Recognition of an MqsA family antitoxin by a minibinder

The target is a type II toxin-antitoxin system MqsA family antitoxin from Bacillota, or possibly one domain of it: MRCLLCKSAMENKCTNYIADLGNRIIVIHNVPTQVCSQCGEKSYSFDVSVRIQKLINQVKDIISGIAELSYSEVS

The starting binder has 71 residues: DELELFERTLKRVLEENNIEILPEIISAFLEEVADMSPEEAIEFFREFLKEIGVSEKEAERAAEELRKALN

Computed backbone of the complex, before any changes:
Amino acid sequence: MRCLLCKSAMENKCTNYIADLGNRIIVIHNVPTQVCSQCGEKSYSFDVSVRIQKLINQVKDIISGIAELSYSEVS
Amino acid sequence: DELELFERTLKRVLEENNIEILPEIISAFLEEVADMSPEEAIEFFREFLKEIGVSEKEAERAAEELRKALN
């Protein structure tokens, strides 16, 4: 896959995803992310995007303040 | 264009059913269905909602609302 902005190669990395919901912050560690080698733009596959949203939905109603999760820890 | 209408309708249906989805996740969904027929996209939407934790009953209701709004 090539970066939409600069057409450079994308690298497969693990990065942190941060969701700021106003009264809660959810951090998901080790998210499989495609990162542009030149500009650093992040991209997520659809399957990864679905799991990000699922993880957020599972915890947003039971946490307060800041929660830290691992992408692979919950199934 | 057609994708913009789909996007606006999708967001309205989500809001009316109190389904909160992060904007970049909505964008990923729209890219995934961009080449699908409306019927295929609606079925994919139903499955997508279930995968992110929406109950089967709520996902079915939202998918039918989307179908009706696009007709």
């Amino acid at each position: 896959m090539r970066c939409l902005l600069c057409k450079s190669a994308m690298e497969n990395k693990c990065t942190n995803y941060i969701a700021d919901l106003g009264n809660r912050i959810i951090v998901i560690h080790n998210v499989p992310t495609q990162v542009c080698s030149q500009c650093g733009e992040k991209s997520y596959s659809f399957d990864v995007s679905v799991r990000i949203q699922k993880l957020i939905n599972q915890v947003k109603d039971i946490i307060s303040g800041i929660a830290e999760l691992s992408y692979s820890e919950v199934s | 264009d057609e994708l913009e209408l789909f996007e606006r309708t999708l967001k309205r249906v989500l809001e009316e059913n109190n389904i909160e989805i992060l904007p970049e996740i909505i964008s990923a969904f729209l890219e995934e269905v961009a080449d699908m027929s409306p019927e295929e996209a609606i079925e994919f939407f139903r499955e997508f909602l279930k995968e992110i934790g929406v109950s089967e009953k709520e996902a079915e209701r939202a998918a039918e609302e989307l179908r009706k709004a696009l007709n």

The site comprises a target helix running from Phe46 to Lys60, with nearby strand residues Tyr17 and Ala19 and loop residues Leu21 and Tyr44. The binder's second and third helices gather around target Phe46 and Val50, while its loop at positions 20 to 22 makes backbone hydrogen bonds to target Gln53. All structures and binding effects here are computed and await experimental testing. Each variant changes the binder and is compared with the baseline, the best design so far.

The first variant combines Glu32Met and Phe48Tyr. Both original residues touch target Phe46, and the phenylalanine also meets Val50. The pair is predicted to weaken binding greatly. No reliable bound arrangement emerges, so contacts cannot explain the loss.

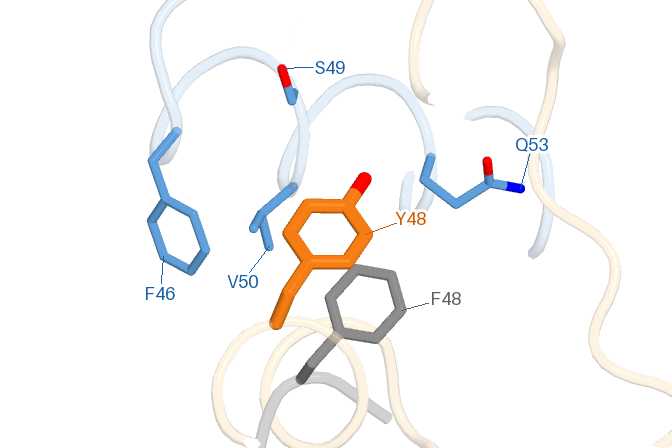
Phe48Tyr is shown near target Phe46 and Val50, with the old side chain gray, the new one orange and target residues blue. The close-ups each come from a single predicted structure, whose polar contacts are dashed; the text goes by what most predictions agree on, which may be fewer bonds.

Leu22Met and Glu32Thr replace a leucine lying against target Tyr17 and Ile56 and the glutamate beside Phe46. This is a much poorer predicted binder. Its placement on the target is again uncertain, and neither change can be singled out.

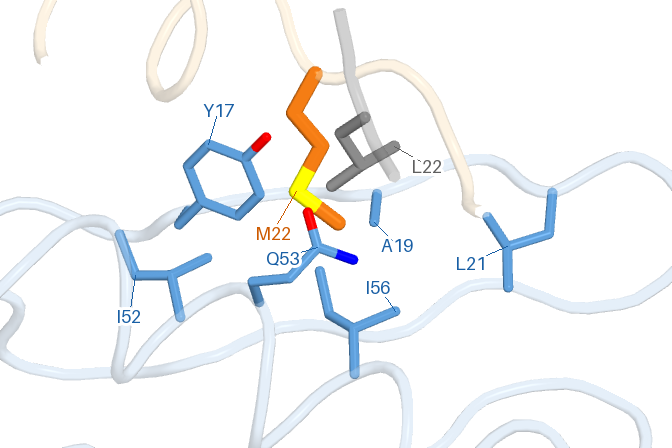
Leu22Met is shown with target Tyr17, Gln53 and Ile56.

Glu20Pro, Glu24Lys and Glu32His remove glutamates that respectively form a salt bridge with target Lys60, hydrogen-bond to Tyr17 and touch Phe46. The modelled interface deteriorates sharply. Proline meets target Leu21, Ile56 and Lys60, lysine pairs with Glu41, and histidine stays on Phe46. However, binder Leu22 loses its Tyr17 contact and backbone bond to Gln53, suggesting a costly disturbance of the loop.

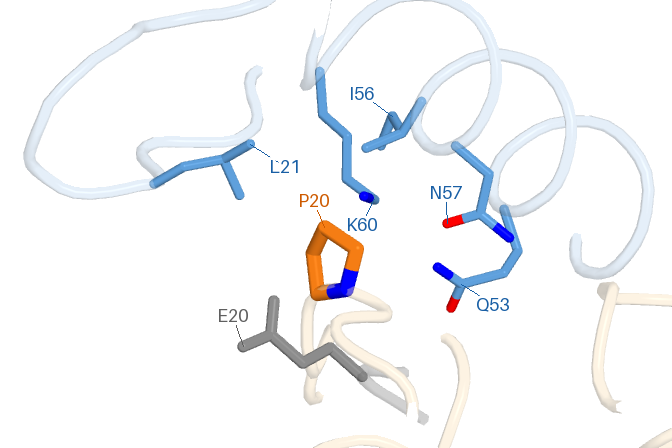
Glu20Pro is shown with target Leu21, Ile56 and Lys60.

Glu32Gln and Phe44Leu alter two neighbors of target Phe46, while Ile52Met replaces a residue touching target Val50 and Gln53. Together they are predicted to weaken binding substantially. Those contacts persist, but position 52 loses its backbone hydrogen bond to target Asn57, which may contribute.

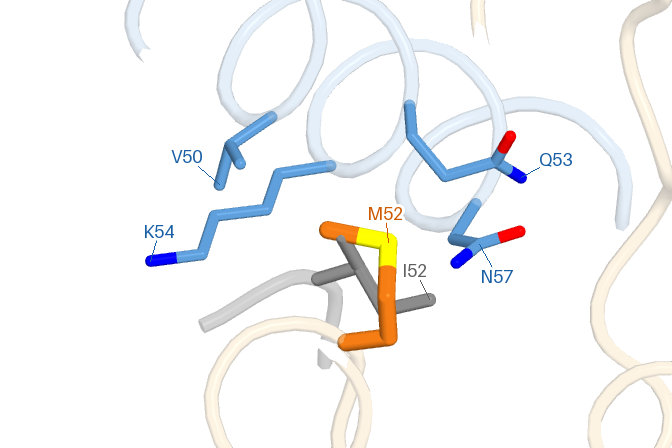
Ile52Met is shown with target Val50, Gln53 and Asn57.

Glu20Tyr, Leu22Asp and Asp35Gly replace the partner of target Lys60, the leucine on Tyr17 and Ile56, and a loop residue with no lasting target contact. The modelled interface improves, and this variant becomes the baseline. Tyr20 lies against target Leu21, Ile56 and Lys60, while Asp22 takes over from binder Glu24 in hydrogen-bonding to Tyr17. Both backbone bonds to Gln53 survive. The ring's nonpolar coverage may outweigh the lost salt bridge, although the three changes are not separated here.

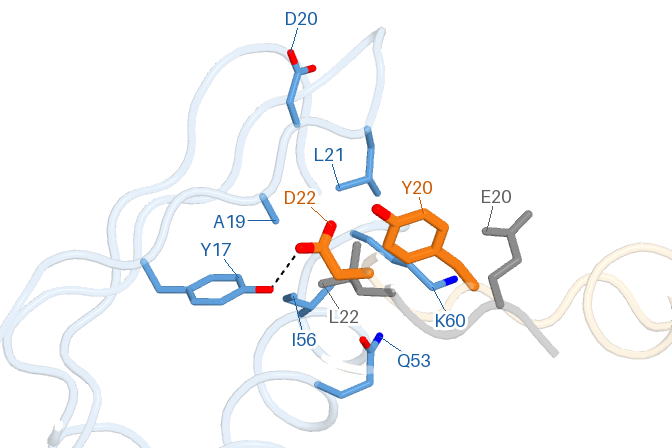
Leu22Asp and Glu20Tyr are shown with target Tyr17, Leu21, Ile56 and Lys60.

Next come Ile21Val, Glu24Ile and Ala28Val. The isoleucine touches target Gln53, the glutamate rests on Tyr17, and the alanine only grazes Phe46 and Ser49. The result is a better predicted binder, and all three changes carry forward. Val21 retains its contact, Ile24 spans target Tyr17 and Tyr44, and Val28 sits against Phe46 and Ser49. Branched nonpolar side chains probably fill this part of the interface more completely.

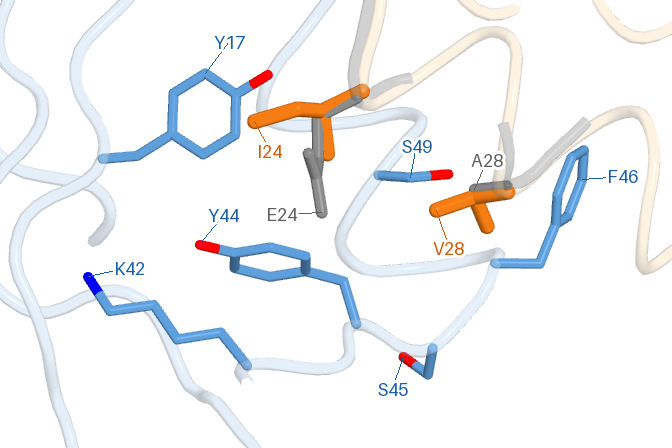
Ala28Val and Glu24Ile are shown with target Tyr17, Tyr44, Phe46 and Ser49.

Ile24Leu and Val28Glu revisit those two helix positions, joined by Phe48Tyr over target Phe46 and Val50. Predicted binding weakens greatly. The binder shifts: Leu24 and Glu28 merely brush the target, Tyr48 loses Val50, and Tyr20 loses its bond to Gln53. A carboxylate may be poorly accommodated where valine met an aromatic ring, though the other changes could share responsibility.

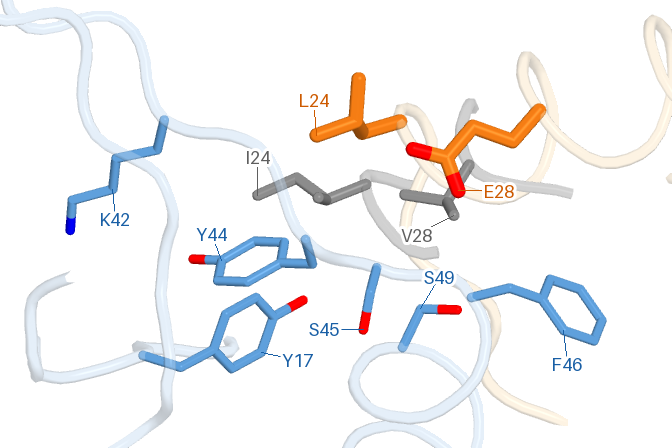
Val28Glu and Ile24Leu are shown with target Lys42, Tyr44 and Phe46.

Ile24Val shortens the side chain on target Tyr17 and Tyr44, while Phe29Trp and Glu32Pro alter two partners of Phe46. The modelled interface deteriorates markedly. Val24 and Trp29 keep their partners, but positions 28 and 32 both lose Phe46. Proline, which lacks a backbone amide hydrogen, may distort the second helix.

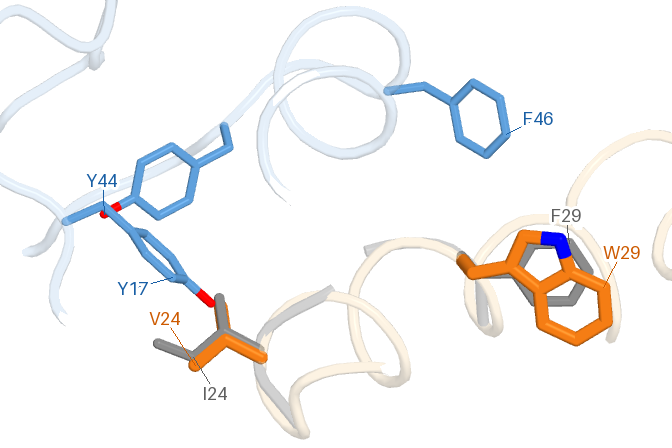
Ile24Val and Phe29Trp are shown with target Tyr17, Tyr44 and Phe46.

Asp1Ser and Thr9Lys affect the amino terminus and first helix, at positions with no persistent target contact. The pair is predicted to strengthen binding and joins the baseline. Neither new residue engages the target, so contacts leave the gain unexplained.

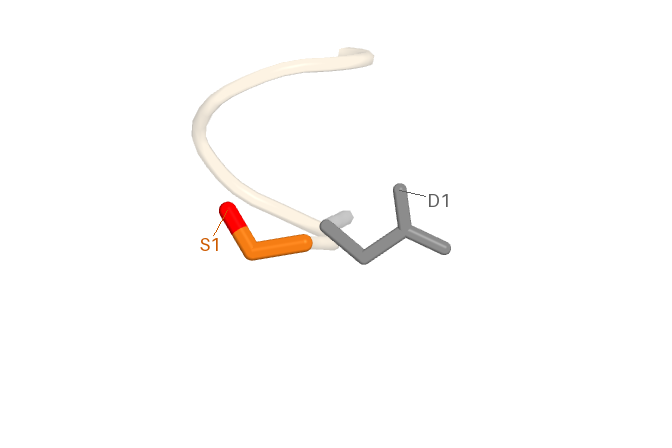
Asp1Ser is shown with no target residue nearby.

Asp22Tyr, Phe44Tyr and Glu51Asp replace the hydrogen-bond partner of target Tyr17, a ring on Phe46, and a glutamate skimming Val50 and Lys54. A far poorer predicted binder results. Positions 44 and 51 keep their contacts, but Tyr22 leaves Tyr17 and lies on target Ala19, Leu21 and Ile56. Binder Tyr20 loses Ile56 and Lys60, suggesting that the two rings compete for one surface.

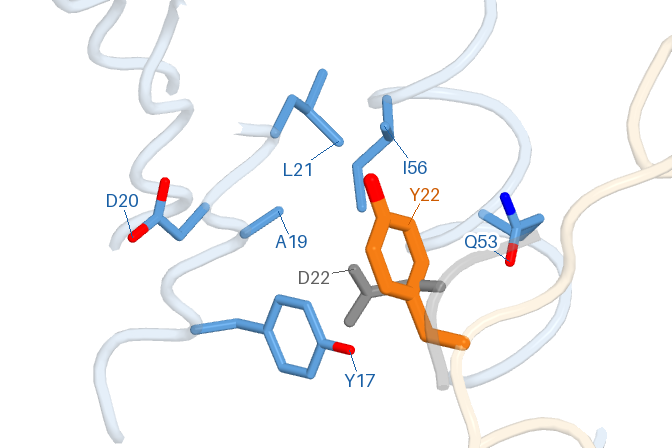
Asp22Tyr is shown with target Tyr17, Ala19, Leu21 and Ile56.

Tyr20Glu and Ile24Lys put charges in place of the ring on target Leu21, Ile56 and Lys60 and the isoleucine on Tyr17 and Tyr44. Binding is predicted to weaken. Glu20 regains its salt bridge, and Lys24 touches Tyr17 and hydrogen-bonds to the backbone of target Ile18. These polar gains apparently fail to repay the lost coverage of Leu21, Ile56 and Tyr44.

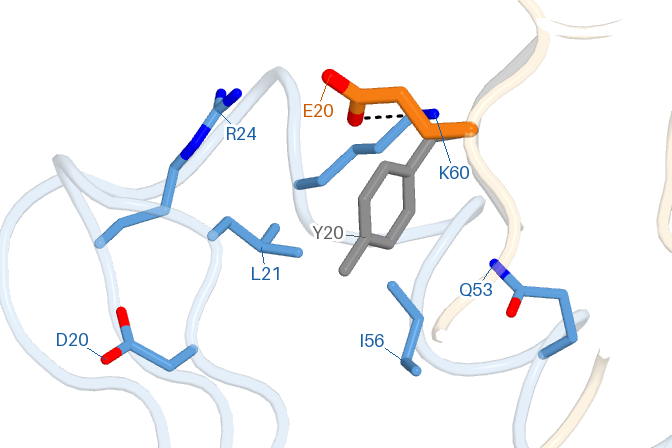
Tyr20Glu is shown with target Leu21, Ile56 and Lys60.

Asp22Arg and Glu32Asn exchange the acidic residues on target Tyr17 and Phe46, respectively. The modelled interface deteriorates severely. Yet Arg22 still bonds to Tyr17 and also reaches Ile56, while Asn32 stays on Phe46. Binder Ile25 loses Tyr17, perhaps through crowding, but the contacts offer only a partial explanation.

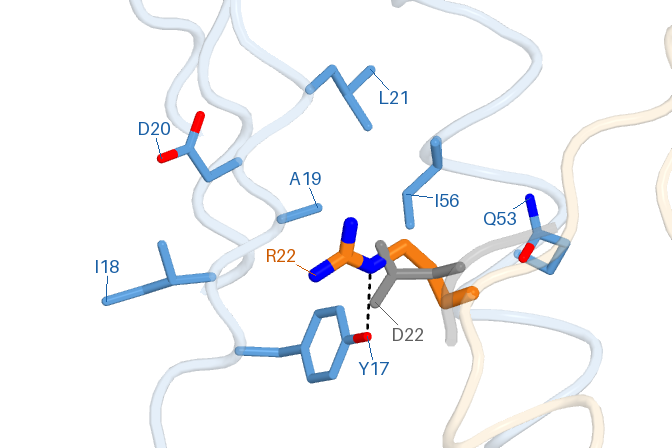
Asp22Arg is shown with target Tyr17, Ala19 and Ile56.

Asp22Phe and Glu51Trp replace the aspartate on target Tyr17 and Ala19 and the glutamate at the edge of Val50 and Lys54. This variant is a much poorer predicted binder. Trp51 reaches target Phe46, and Phe22 spreads onto Leu21 and Ile56 but cannot hydrogen-bond to Tyr17. Binder Tyr20 again loses Ile56 and Lys60, consistent with competition between rings.

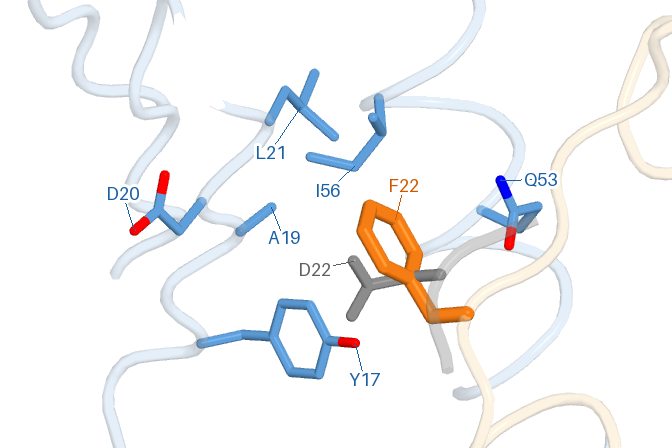
Asp22Phe is shown with target Tyr17, Leu21 and Ile56.

Asp22Tyr returns with Glu32Gln, again altering partners of target Tyr17 and Phe46. The combination is predicted to weaken binding greatly. Gln32 retains Phe46, but Tyr22 gives up Tyr17, and binder Tyr20 loses target Leu21, Ile56 and Lys60. The new ring probably displaces its neighbor.

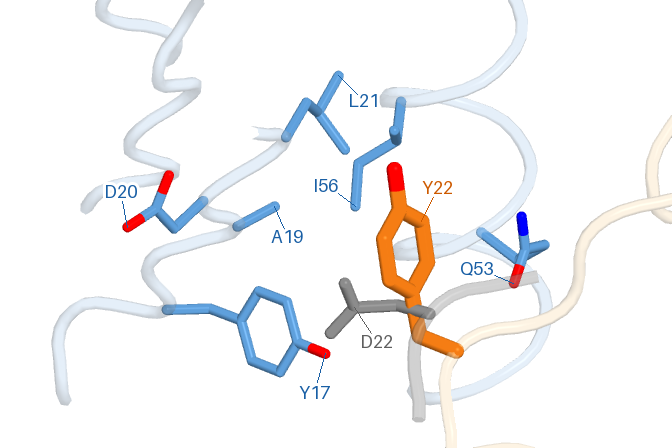
Asp22Tyr is shown with target Ala19, Leu21, Gln53 and Ile56.

Tyr20Met and Glu32Trp replace the ring over target Leu21, Ile56 and Lys60 and the glutamate on Phe46. The modelled interface deteriorates. Trp32 keeps Phe46, whereas Met20 holds Leu21 and Lys60 but misses Ile56. A flexible chain may cover this patch less well than a ring.

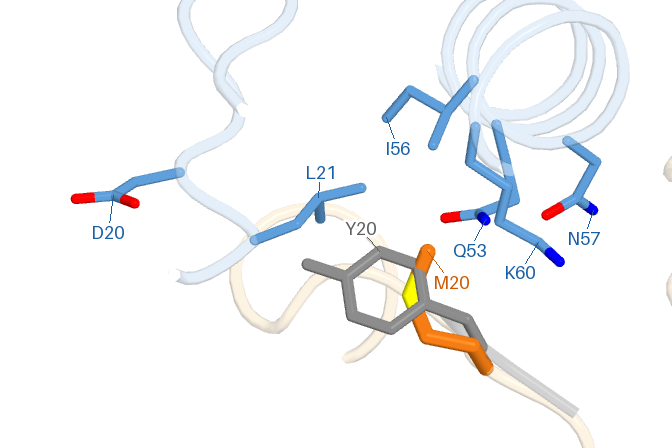
Tyr20Met is shown with target Leu21, Ile56 and Lys60.

Glu32His, Glu51Lys and Glu60Lys affect one glutamate on target Phe46, one grazing Val50 and Lys54, and one in the fourth helix without a stable target contact. Predicted binding is essentially unchanged, and the baseline stands. His32 stays on Phe46, Lys51 settles against Val50, and binder Lys60 remains unengaged, suggesting some tolerance at these positions.

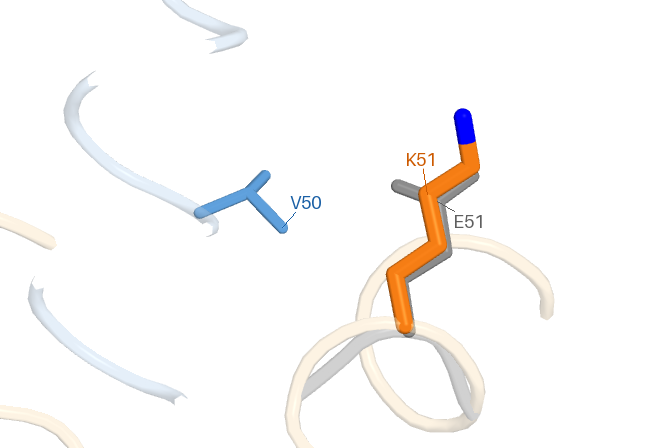
Glu51Lys is shown with target Val50.

The best design carries Asp1Ser, Thr9Lys, Glu20Tyr, Ile21Val, Leu22Asp, Glu24Ile, Ala28Val and Asp35Gly. It is a far better predicted binder than the starting design, with a confidently modelled interface.

Its sequence is: SELELFERKLKRVLEENNIYVDPIIISVFLEEVAGMSPEEAIEFFREFLKEIGVSEKEAERAAEELRKALN

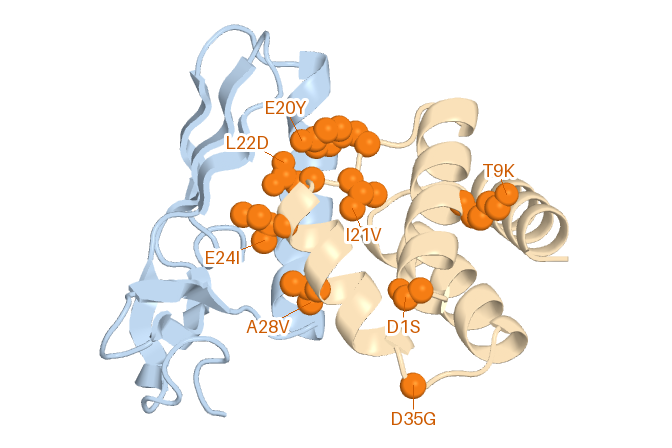
The final complex is shown with the target pale blue, the binder pale orange and the changed side chains as orange spheres.

For this target, the predictions favor a binder loop whose backbone bonds to target Gln53 from positions 20 and 22. They favor tyrosine at 20, covering target Leu21, Ile56 and Lys60, and a compact hydrogen-bond acceptor, aspartate, at 22 beside Tyr17. Branched nonpolar residues at binder positions 24, 25 and 28 cover the surface from target Tyr17 to Phe46. Binder Phe29, Phe44 and Phe48 surround Phe46 together with Glu32, and binder Ile52 touches Val50 while its backbone bonds to Asn57.

The predictions disfavor variants with large side chains at 22, glutamate at 28, proline at 20 or 32, or tyrosine at 48. Because every change comes with others, these preferences remain inferences. Across the variants, added contacts seem to help little when they cost a neighboring residue its packing or its backbone hydrogen bond.